# Designing a nanobody against a DUF2796 domain-containing protein

Target, a DUF2796 domain-containing protein from *Paraferrimonas sedimenticola*: MVKLGSLKSVDKSNSTMQLFKILAVLSAGLFTHSAIACGNHDLAHMDMALEGQRLDISLSVPADSLVHAGHQDSHAAIATAKSLLEDPSQTFAIPANAQCQPVRVQPDWNDIDHKHADGHMHVDVTVRYQFTCDNPEQLTDVSVRLFEHFDALSKVKVQIIDQDSQHQMELNSDSANVALQAE

Starting nanobody, numbered sequentially along the chain: QVQLQESGGGLVQAGGSLRLSCAASGHTFRILAMGWFRQAPGKEREFVGAINVFFGDTSYADSVKDRFTISRDNAKNTVYLEMNNLKPEDTAVYYCAASRSLRDRMSPDDPRLYWGQGTQVTVSS

A model of the two together, with the target as the first chain:
């Protein structure tokens, strides 16, 4: 049995009230993550789960973050966004030494082609990714490439789960790397 | 702390159907899989089936494959066990379990599992 747990740990004595609330939200939110409506059109959510050679990622993005306001045909912008999100190499940069191969990509587009009368798409889309990594001890970090493609996206909140710990961090265009090894 | 609440057990005639539910709540480690075990009188607790939370993949013990179906309701943090074509040998206490593991099969000896209190299913002949 191969476990990722020894790569990271979060000491409960170092936990703040925010960490306990984060753990509670993660436990309750696993089954309802895609159903959570976000009030922010520029904030995405991402879960990363590591176990042995397996890295699973679930990304939930407001549809409005995937298109520019104003000038272009939103159908073309949506088609481009779908193509980018379905390509793991356009979504993530993973250390080559970890030898991660994408083995599954499962999008849920939630009918993003439809605009409401106010010109906005009031839905989130979810894309789930599974990687198998031959050298998981080399999986030190993951860079998120979403800000390279989607200038309406301001932030991504990331929950990282391994065998021994859970923690959260926030990404933006200036800081888009998820550290997977503590210290 | 994770809390699991089973419901839906009862008495049913052979050939009949039941649907068990397990609602998860609480504040602890992220749950990556949920599953069902059962324990008949005088027997050890055995795996019935499990569902992966990320992708919804399911696995089943051979003895219940094609008769039992596990599903989930993301909005309610609930997993279900649909039991069809029930047989007297399906009589047992059914337990819901939650795991931080992505593995397809859970072991009843795994100390990382969280357990419900169990619900009785009795199949009369």
């Amino acid at each position: 049995m191969v476990k990722l747990g020894s790569l990271k740990s979060v000491d409960k004595s170092n936990s703040t009230m925010q960490l306990f609330k984060i753990l509670a939200v993660l436990s309750a939110g696993l089954f309802t993550h895609s159903a959570i409506a976000c009030g922010n059109h520029d904030l995405a959510h991402m879960d990363m789960a590591l176990e042995g050679q397996r890295l699973d990622i679930s990304l939930s993005v407001p549809a409005d973050s995937l298109v520019h306001a104003g000038h272009q045909d939103s159908h073309a912008a949506i088609a481009t966004a779908k193509s980018l999100l379905e390509d793991p190499s356009q979504t993530f940069a993973i250390p080559a030494n970890a030898q991660c191969q994408p083995v599954r990509v499962q999008p849920d587009w939630n009918d993003i082609d439809h605009k409401h009368a106010d010109g906005h798409m009031h839905v989130d889309v979810t894309v789930r990714y599974q990687f198998t990594c031959d050298n998981p001890e080399q999986l030190t970090d993951v860079s998120v490439r979403l800000f390279e493609h989607f200038d309406a996206l301001s932030k991504v909140k990331v929950q990282i789960i391994d065998q021994d710990s859970q923690h959260q961090m926030e990404l933006n265009s200036d800081s888009a790397n998820v550290a997977l090894q503590a210290e | 702390q994770v809390q699991l609440q089973e419901s839906g057990g009862g008495l049913v005639q052979a050939g009949g159907s039941l649907r068990l539910s397990c609602a998860a709540s609480g504040h602890t480690f992220r749950i990556l899989a949920m599953g069902w075990f059962r324990q008949a009188p005088g027997k050890e607790r055995e795996f019935v089936g499990a569902i992966n939370v990320f992708f919804g993949d399911t696995s089943y013990a051979d003895s219940v494959k094609d008769r039992f179906t596990i599903s989930r309701d993301n909005a309610k943090n609930t997993v279900y066990l649909e039991m069809n074509n029930l047989k007297p040998e399906d009589t047992a206490v059914y337990y819901c379990a939650a795991s931080r593991s992505l593995r397809d099969r859970m072991s009843p000896d795994d100390p990382r599992l969280y357990w419900g209190q169990g619900t009785q299913v009795t199949v009369s002949s």

Every structure and every effect on binding described here comes from computation rather than experiment.

## Design 1: Phe29Leu

The Phe29Leu variant is set against the starting nanobody, and its predicted binding is indistinguishable. In the binder's CDR1, Phe29 only grazes target Ser27 and Gln166. The smaller leucine rests against target Gln159 in a shifted pose, apparently trading one modest contact for another. Phe29 stays.

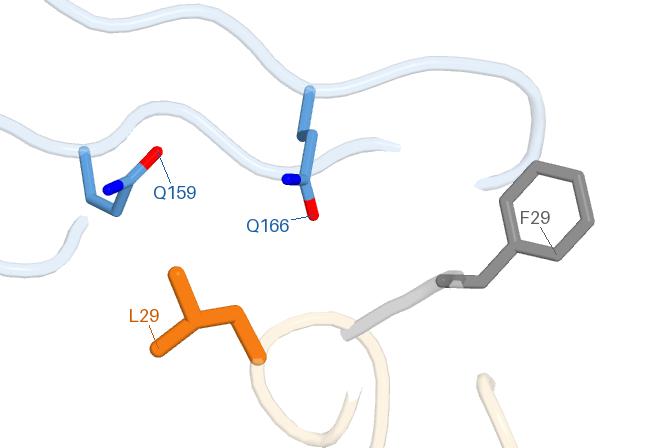
Phe29Leu near target Gln159 and Gln166, with the old binder laid onto the new pose (old side chain gray, new orange, target residues blue). Only one of the repeated predictions is pictured each time, with dashes for its possible hydrogen bonds; the text counts only contacts that most of the models share.

## Design 2: Phe29Arg, Asn52Gly and Leu102Phe

From what the model says, Phe29Arg, Asn52Gly and Leu102Phe together likely enhance binding. The pose shifts, and Arg29 packs against target Gln159 and hydrogen-bonds to it, as a phenylalanine side chain cannot. In CDR2, Gly52 gives up asparagine's faint touch on target Arg54.

In CDR3, Phe102 keeps leucine's contacts with target Glu51, Arg54 and Asp56, including a backbone hydrogen bond to Glu51, and also reaches Ala49. A flat ring plausibly covers these strands more fully, but no single replacement can take the credit. All three enter the best design so far.

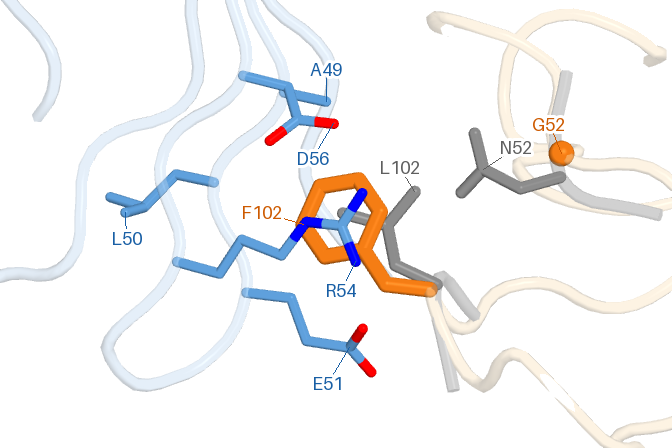
Leu102Phe and Asn52Gly with target Ala49, Leu50, Glu51, Arg54 and Asp56.

## Design 3: Phe55Trp

The Phe55Trp variant shows sharply reduced predicted binding. Phe55, in CDR2, lies against target Arg104, Gln106, Arg128, Tyr129 and Gln130, mostly long side chains whose carbon stems can support a ring. Tryptophan may be too bulky here, though the variant cannot be placed reliably enough to tell. Phe55 stays.

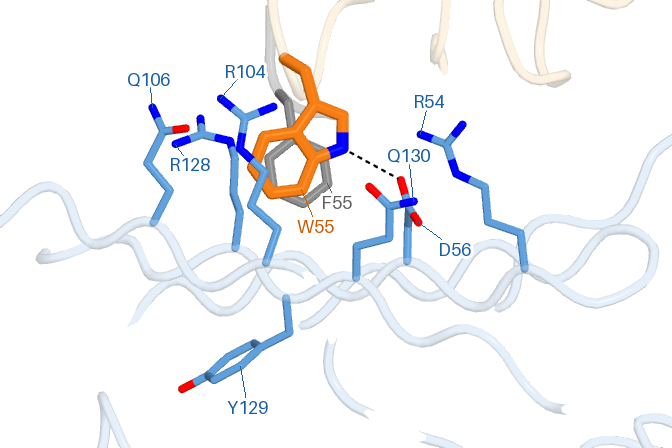
Phe55Trp with target Arg104, Gln106, Arg128, Tyr129 and their neighbors.

## Design 4: Phe55Glu

Set against the best design so far, Phe55Glu is predicted to bind far less well. Glutamate could in principle pair with target Arg104 or Arg128, but no dependable pose emerges. Complementary charge seems a poor substitute for the ring's packing, and the replacement is dropped.

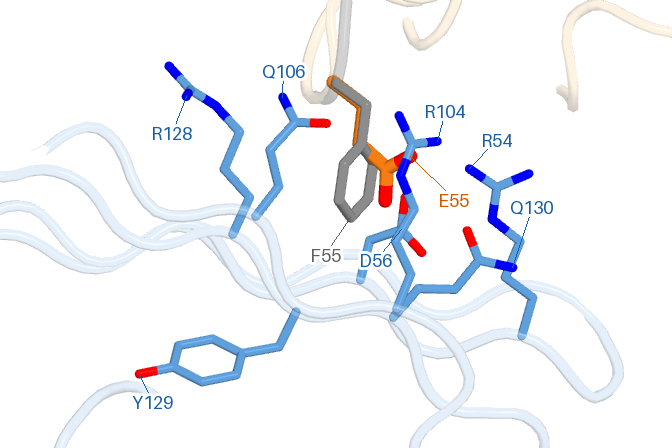
Phe55Glu laid onto the earlier pose, near target Arg104, Arg128 and Tyr129.

## Design 5: Ser101Asn

According to the model, Ser101Asn likely diminishes binding severely. Ser101, in CDR3, hydrogen-bonds to target Glu51. Asparagine can also donate a hydrogen bond, yet the variant's placement is uncertain, suggesting that serine's small size and short reach matter. Ser101 is kept.

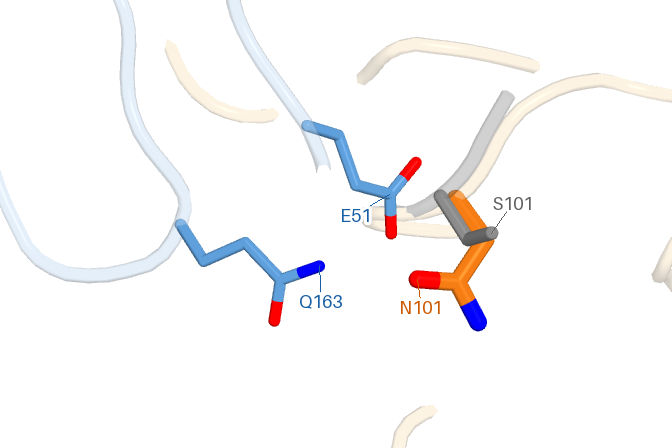
Ser101Asn laid onto the earlier pose, with target Glu51 and Gln163.

## Design 6: Phe102Tyr

The Phe102Tyr variant shows reduced binding in the prediction. Phe102 covers target Ala49, Glu51, Arg54 and Asp56. Tyrosine adds only a hydroxyl, which may lack room or a partner to compensate for lost water, but the pose is too doubtful to say. Phe102 remains.

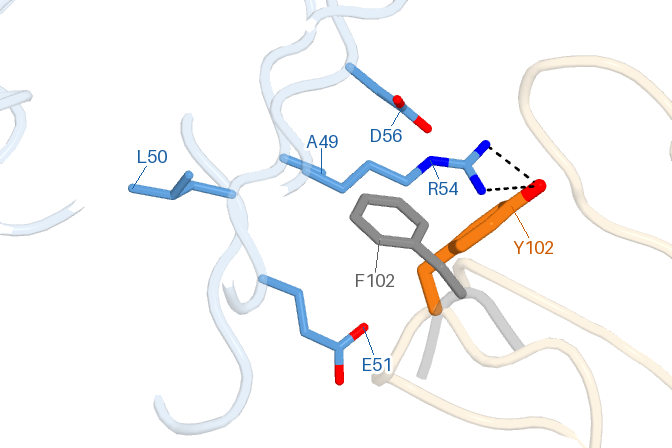
Phe102Tyr with target Ala49, Leu50, Glu51, Arg54 and Asp56.

## Design 7: Arg100Lys

Compared with the best design so far, Arg100Lys has much the same predicted binding. Arg100, in CDR3, brushes the target loop residues Gln163 and Asp164. Lysine keeps the positive charge and hydrogen-bonds to the Gln163 backbone, perhaps gaining little because water competes for such bonds. Arg100 stays.

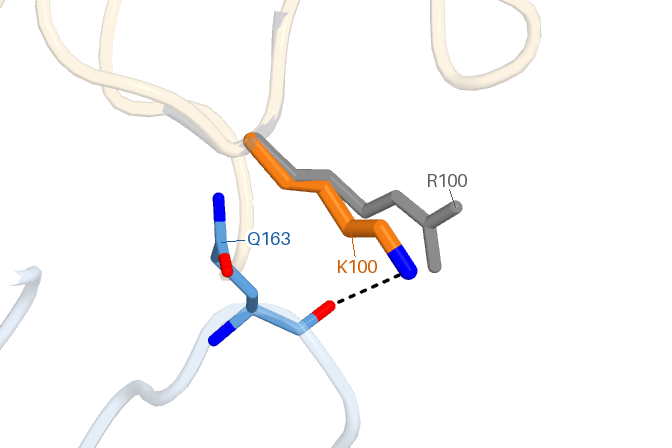
Arg100Lys beside target Gln163, with the old binder laid onto the new pose.

## Design 8: Leu32Phe

The model indicates that Leu32Phe likely weakens binding greatly. Leu32, in CDR1, makes a simple nonpolar contact with target Ala49. No trustworthy pose is found with phenylalanine, whose larger, rigid ring may crowd a space that binder Phe102 already borders. Leu32 is retained.

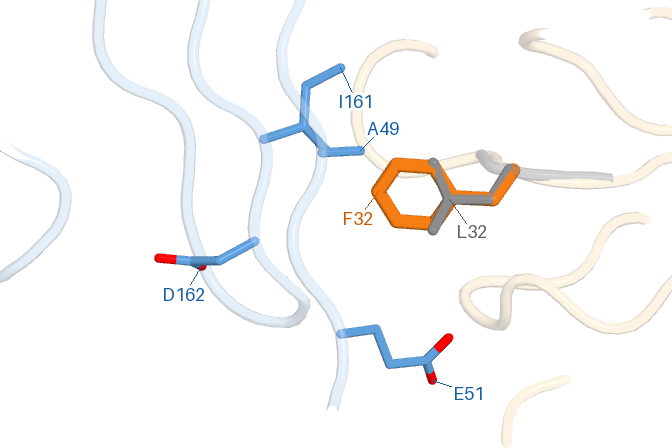
Leu32Phe laid onto the earlier pose, with target Ala49, Glu51, Ile161 and Asp162.

## Design 9: Arg29Phe, Gly52Arg and Ser107Asn

The variant combining Arg29Phe, Gly52Arg and Ser107Asn shows much weaker predicted binding. Restoring Phe29 removes the side chain that hydrogen-bonds to target Gln159. Neither Gly52 nor Ser107, in CDR3, has a lasting target contact, but Arg52 brings bulk and positive charge to a position that earlier grazed target Arg54. With the pose unresolved, the blame cannot be divided. None is kept.

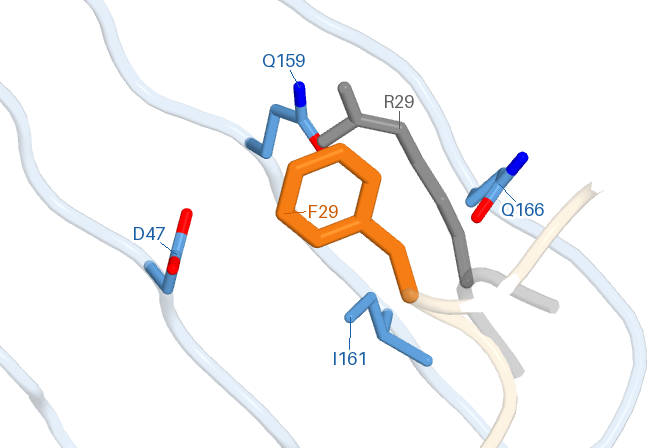
Arg29Phe with target Asp47, Gln159, Ile161 and Gln166.

## Design 10: Phe55Met

Against the best design so far, Phe55Met is computed to be inferior, though less so than the tryptophan and glutamate variants. Methionine is nonpolar and close to phenylalanine in size, but its flexible chain probably cannot match a flat ring against target Arg128 and Tyr129. Its pose is uncertain, and Phe55 stays.

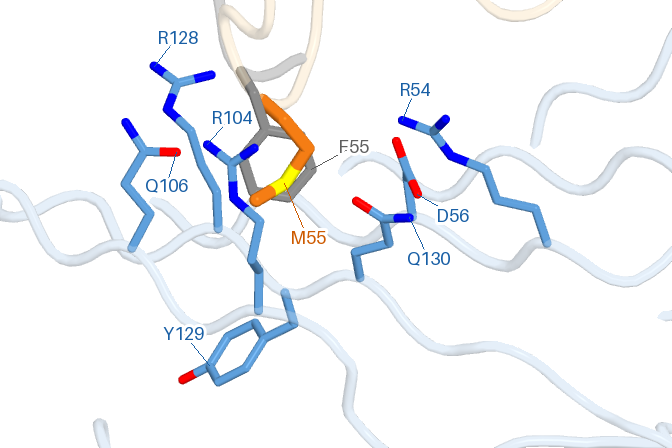
Phe55Met with target Arg104, Gln106, Arg128, Tyr129 and their neighbors.

## Design 11: Phe54Ser, Asp57Glu and Ser101Phe

From the model's account, Phe54Ser, Asp57Glu and Ser101Phe together likely diminish binding drastically. Phe54, in CDR2, spreads over target Asp47, Ala49, Asp56, Ile57 and Ser58 and makes a backbone hydrogen bond to Arg128. Serine could cover little of that surface.

Glu57 lengthens the binder side chain that forms a salt bridge with target Arg104, while Phe101 removes the hydroxyl available to target Glu51. Any of these could explain why no reliable pose appears, and all are discarded.

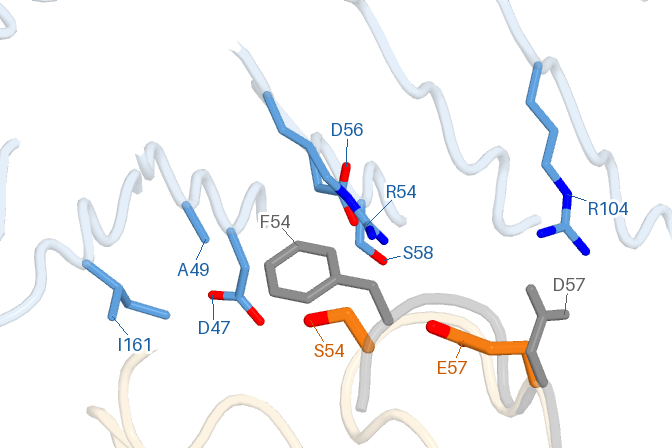
Phe54Ser and Asp57Glu laid onto the earlier pose, near target Asp47, Ala49, Asp56, Ser58 and Arg104.

## Design 12: Arg112Thr

The Arg112Thr variant shows essentially unchanged predicted binding. Arg112, in CDR3, hydrogen-bonds to target Gln163, whereas the short threonine makes no persistent contact. Meanwhile binder Arg30 gains packing against target Gln166. The lost bond seems either minor or compensated, and Arg112 remains.

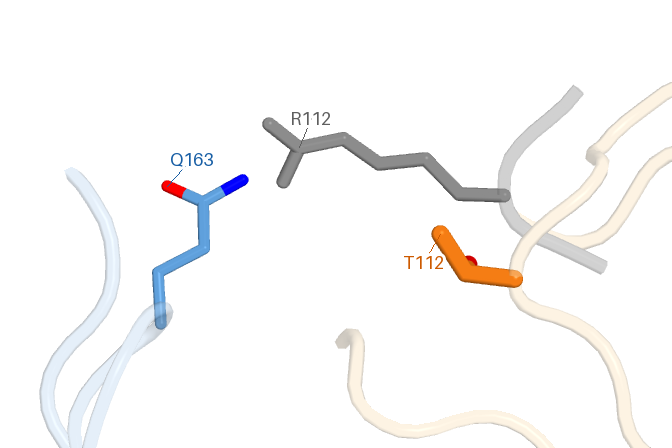
Arg112Thr beside target Gln163.

## Design 13: Arg30Met

Set against the best design so far, Arg30Met is predicted to be superior. Arg30, in CDR1, forms a salt bridge with target Asp47 in the starting nanobody, but by now it instead hydrogen-bonds to the Gln163 backbone and packs against Asp164. Methionine only lightly touches target Ile161, Gln163 and Gln166.

These sparse contacts do not explain the gain, although an uncharged side chain may sit more comfortably beside Ile161. Met30 is carried forward.

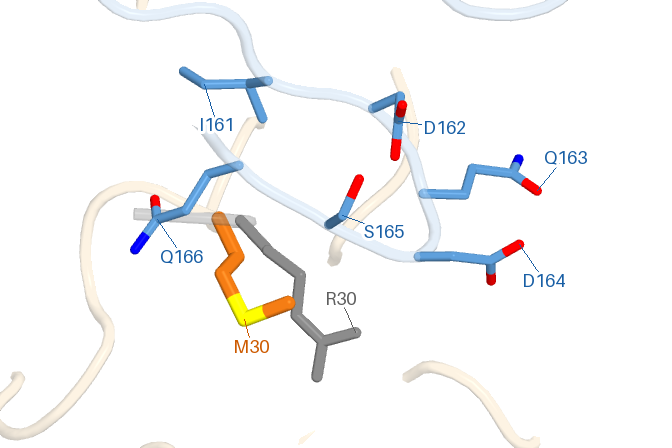
Arg30Met with the target stretch from Ile161 to Gln166.

## Design 14: Ile31Pro

The model suggests that Ile31Pro likely enhances binding. Neither residue at this CDR1 position holds a contact with the target. Next door, however, Met30 now packs against target Asp47 and Ile161 and forms a backbone hydrogen bond to Gln166, while binder Arg29 loses its packing on Gln159. Proline restricts the backbone and may hold the loop in a shape that seats Met30. Pro31 joins the best design so far.

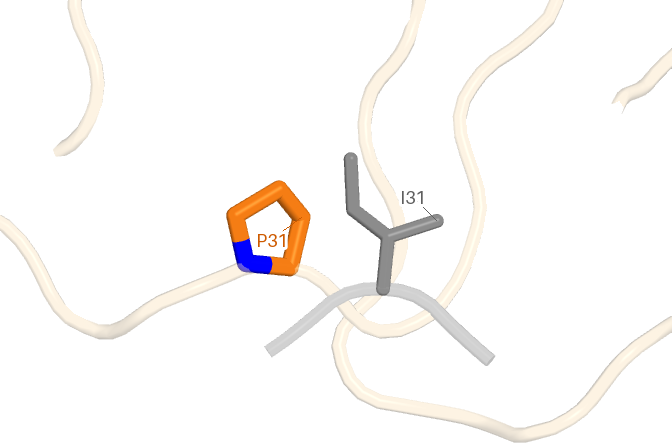
Ile31Pro, with no target residue close enough to be drawn.

## Design 15: Phe55Lys

The Phe55Lys variant shows greatly reduced binding in the model, with no convincing pose. Lysine removes the ring and brings positive charge toward target Arg104 and Arg128. Repulsion may contribute, but glutamate also fares badly, so losing phenylalanine's fit is the likelier shared cause. Phe55 is kept.

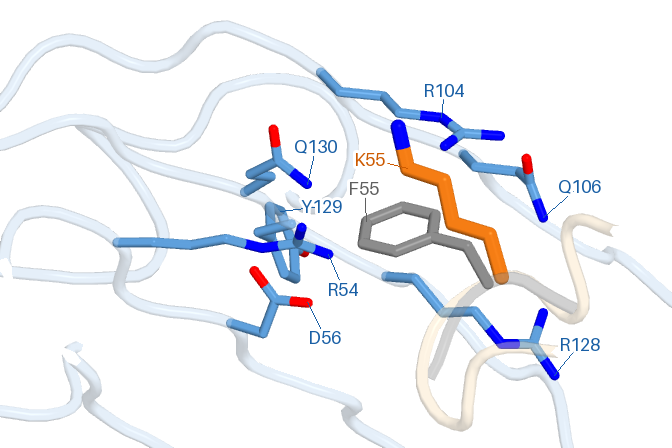
Phe55Lys laid onto the earlier pose, near target Arg104, Arg128 and Tyr129.

## Design 16: Asp104Leu

Compared with the best design so far, Asp104Leu has stronger predicted binding. Neither side chain at this CDR3 position steadily touches the target, and binder Arg100 loses a hydrogen bond to the backbone of target Gln163. The contacts leave the gain unexplained, though an effect on loop shape or net charge is possible. Leu104 is carried forward.

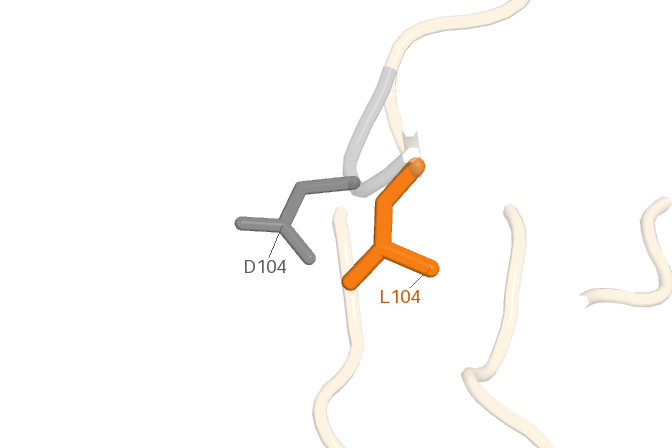
Asp104Leu, with no target residue close enough to be drawn.

## What this target wants from a binder

Design 16 is the best overall, with a confidently modelled interface and far better predicted binding than the start. It carries Phe29Arg, Arg30Met, Ile31Pro, Asn52Gly, Leu102Phe and Asp104Leu.

Final sequence: QVQLQESGGGLVQAGGSLRLSCAASGHTRMPLAMGWFRQAPGKEREFVGAIGVFFGDTSYADSVKDRFTISRDNAKNTVYLEMNNLKPEDTAVYYCAASRSFRLRMSPDDPRLYWGQGTQVTVSS

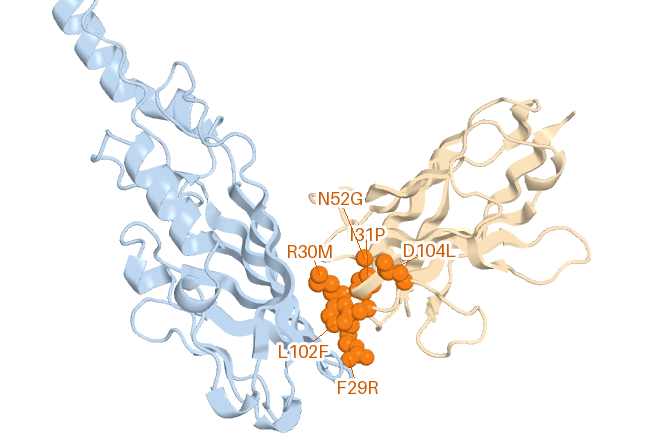
The final complex, with the target pale blue, the binder pale orange and side chains that differ from the start as orange spheres.

The predictions favor phenylalanines at binder positions 54, 55 and 102, laid across the target's strands. Phe55, against target Arg104, Arg128 and Tyr129, has the firmest support, outperforming all four alternatives. Phe54 and Phe102 join Leu32 around target Ala49.

Short polar side chains flank this core: binder Ser101 hydrogen-bonds to target Glu51, and binder Asp57 pairs with target Arg104. Binder Arg112 also ends up in a salt bridge with Glu51, although positions 100 and 112 each tolerate a replacement earlier on.

In CDR1, the predictions favor nonpolar Met30 against target Ile161, with a rigid Pro31 beside it. Arg29, adopted only as part of a group, hydrogen-bonds to the backbone of target Asp162 and Gln163. In CDR3, leucine is favored over aspartate at 104 despite lacking a steady contact.

The changes to avoid, on these predictions, are bulkier side chains at 32 and 101, a hydroxyl on the ring at 102, and charged, flexible or larger substitutes for Phe55.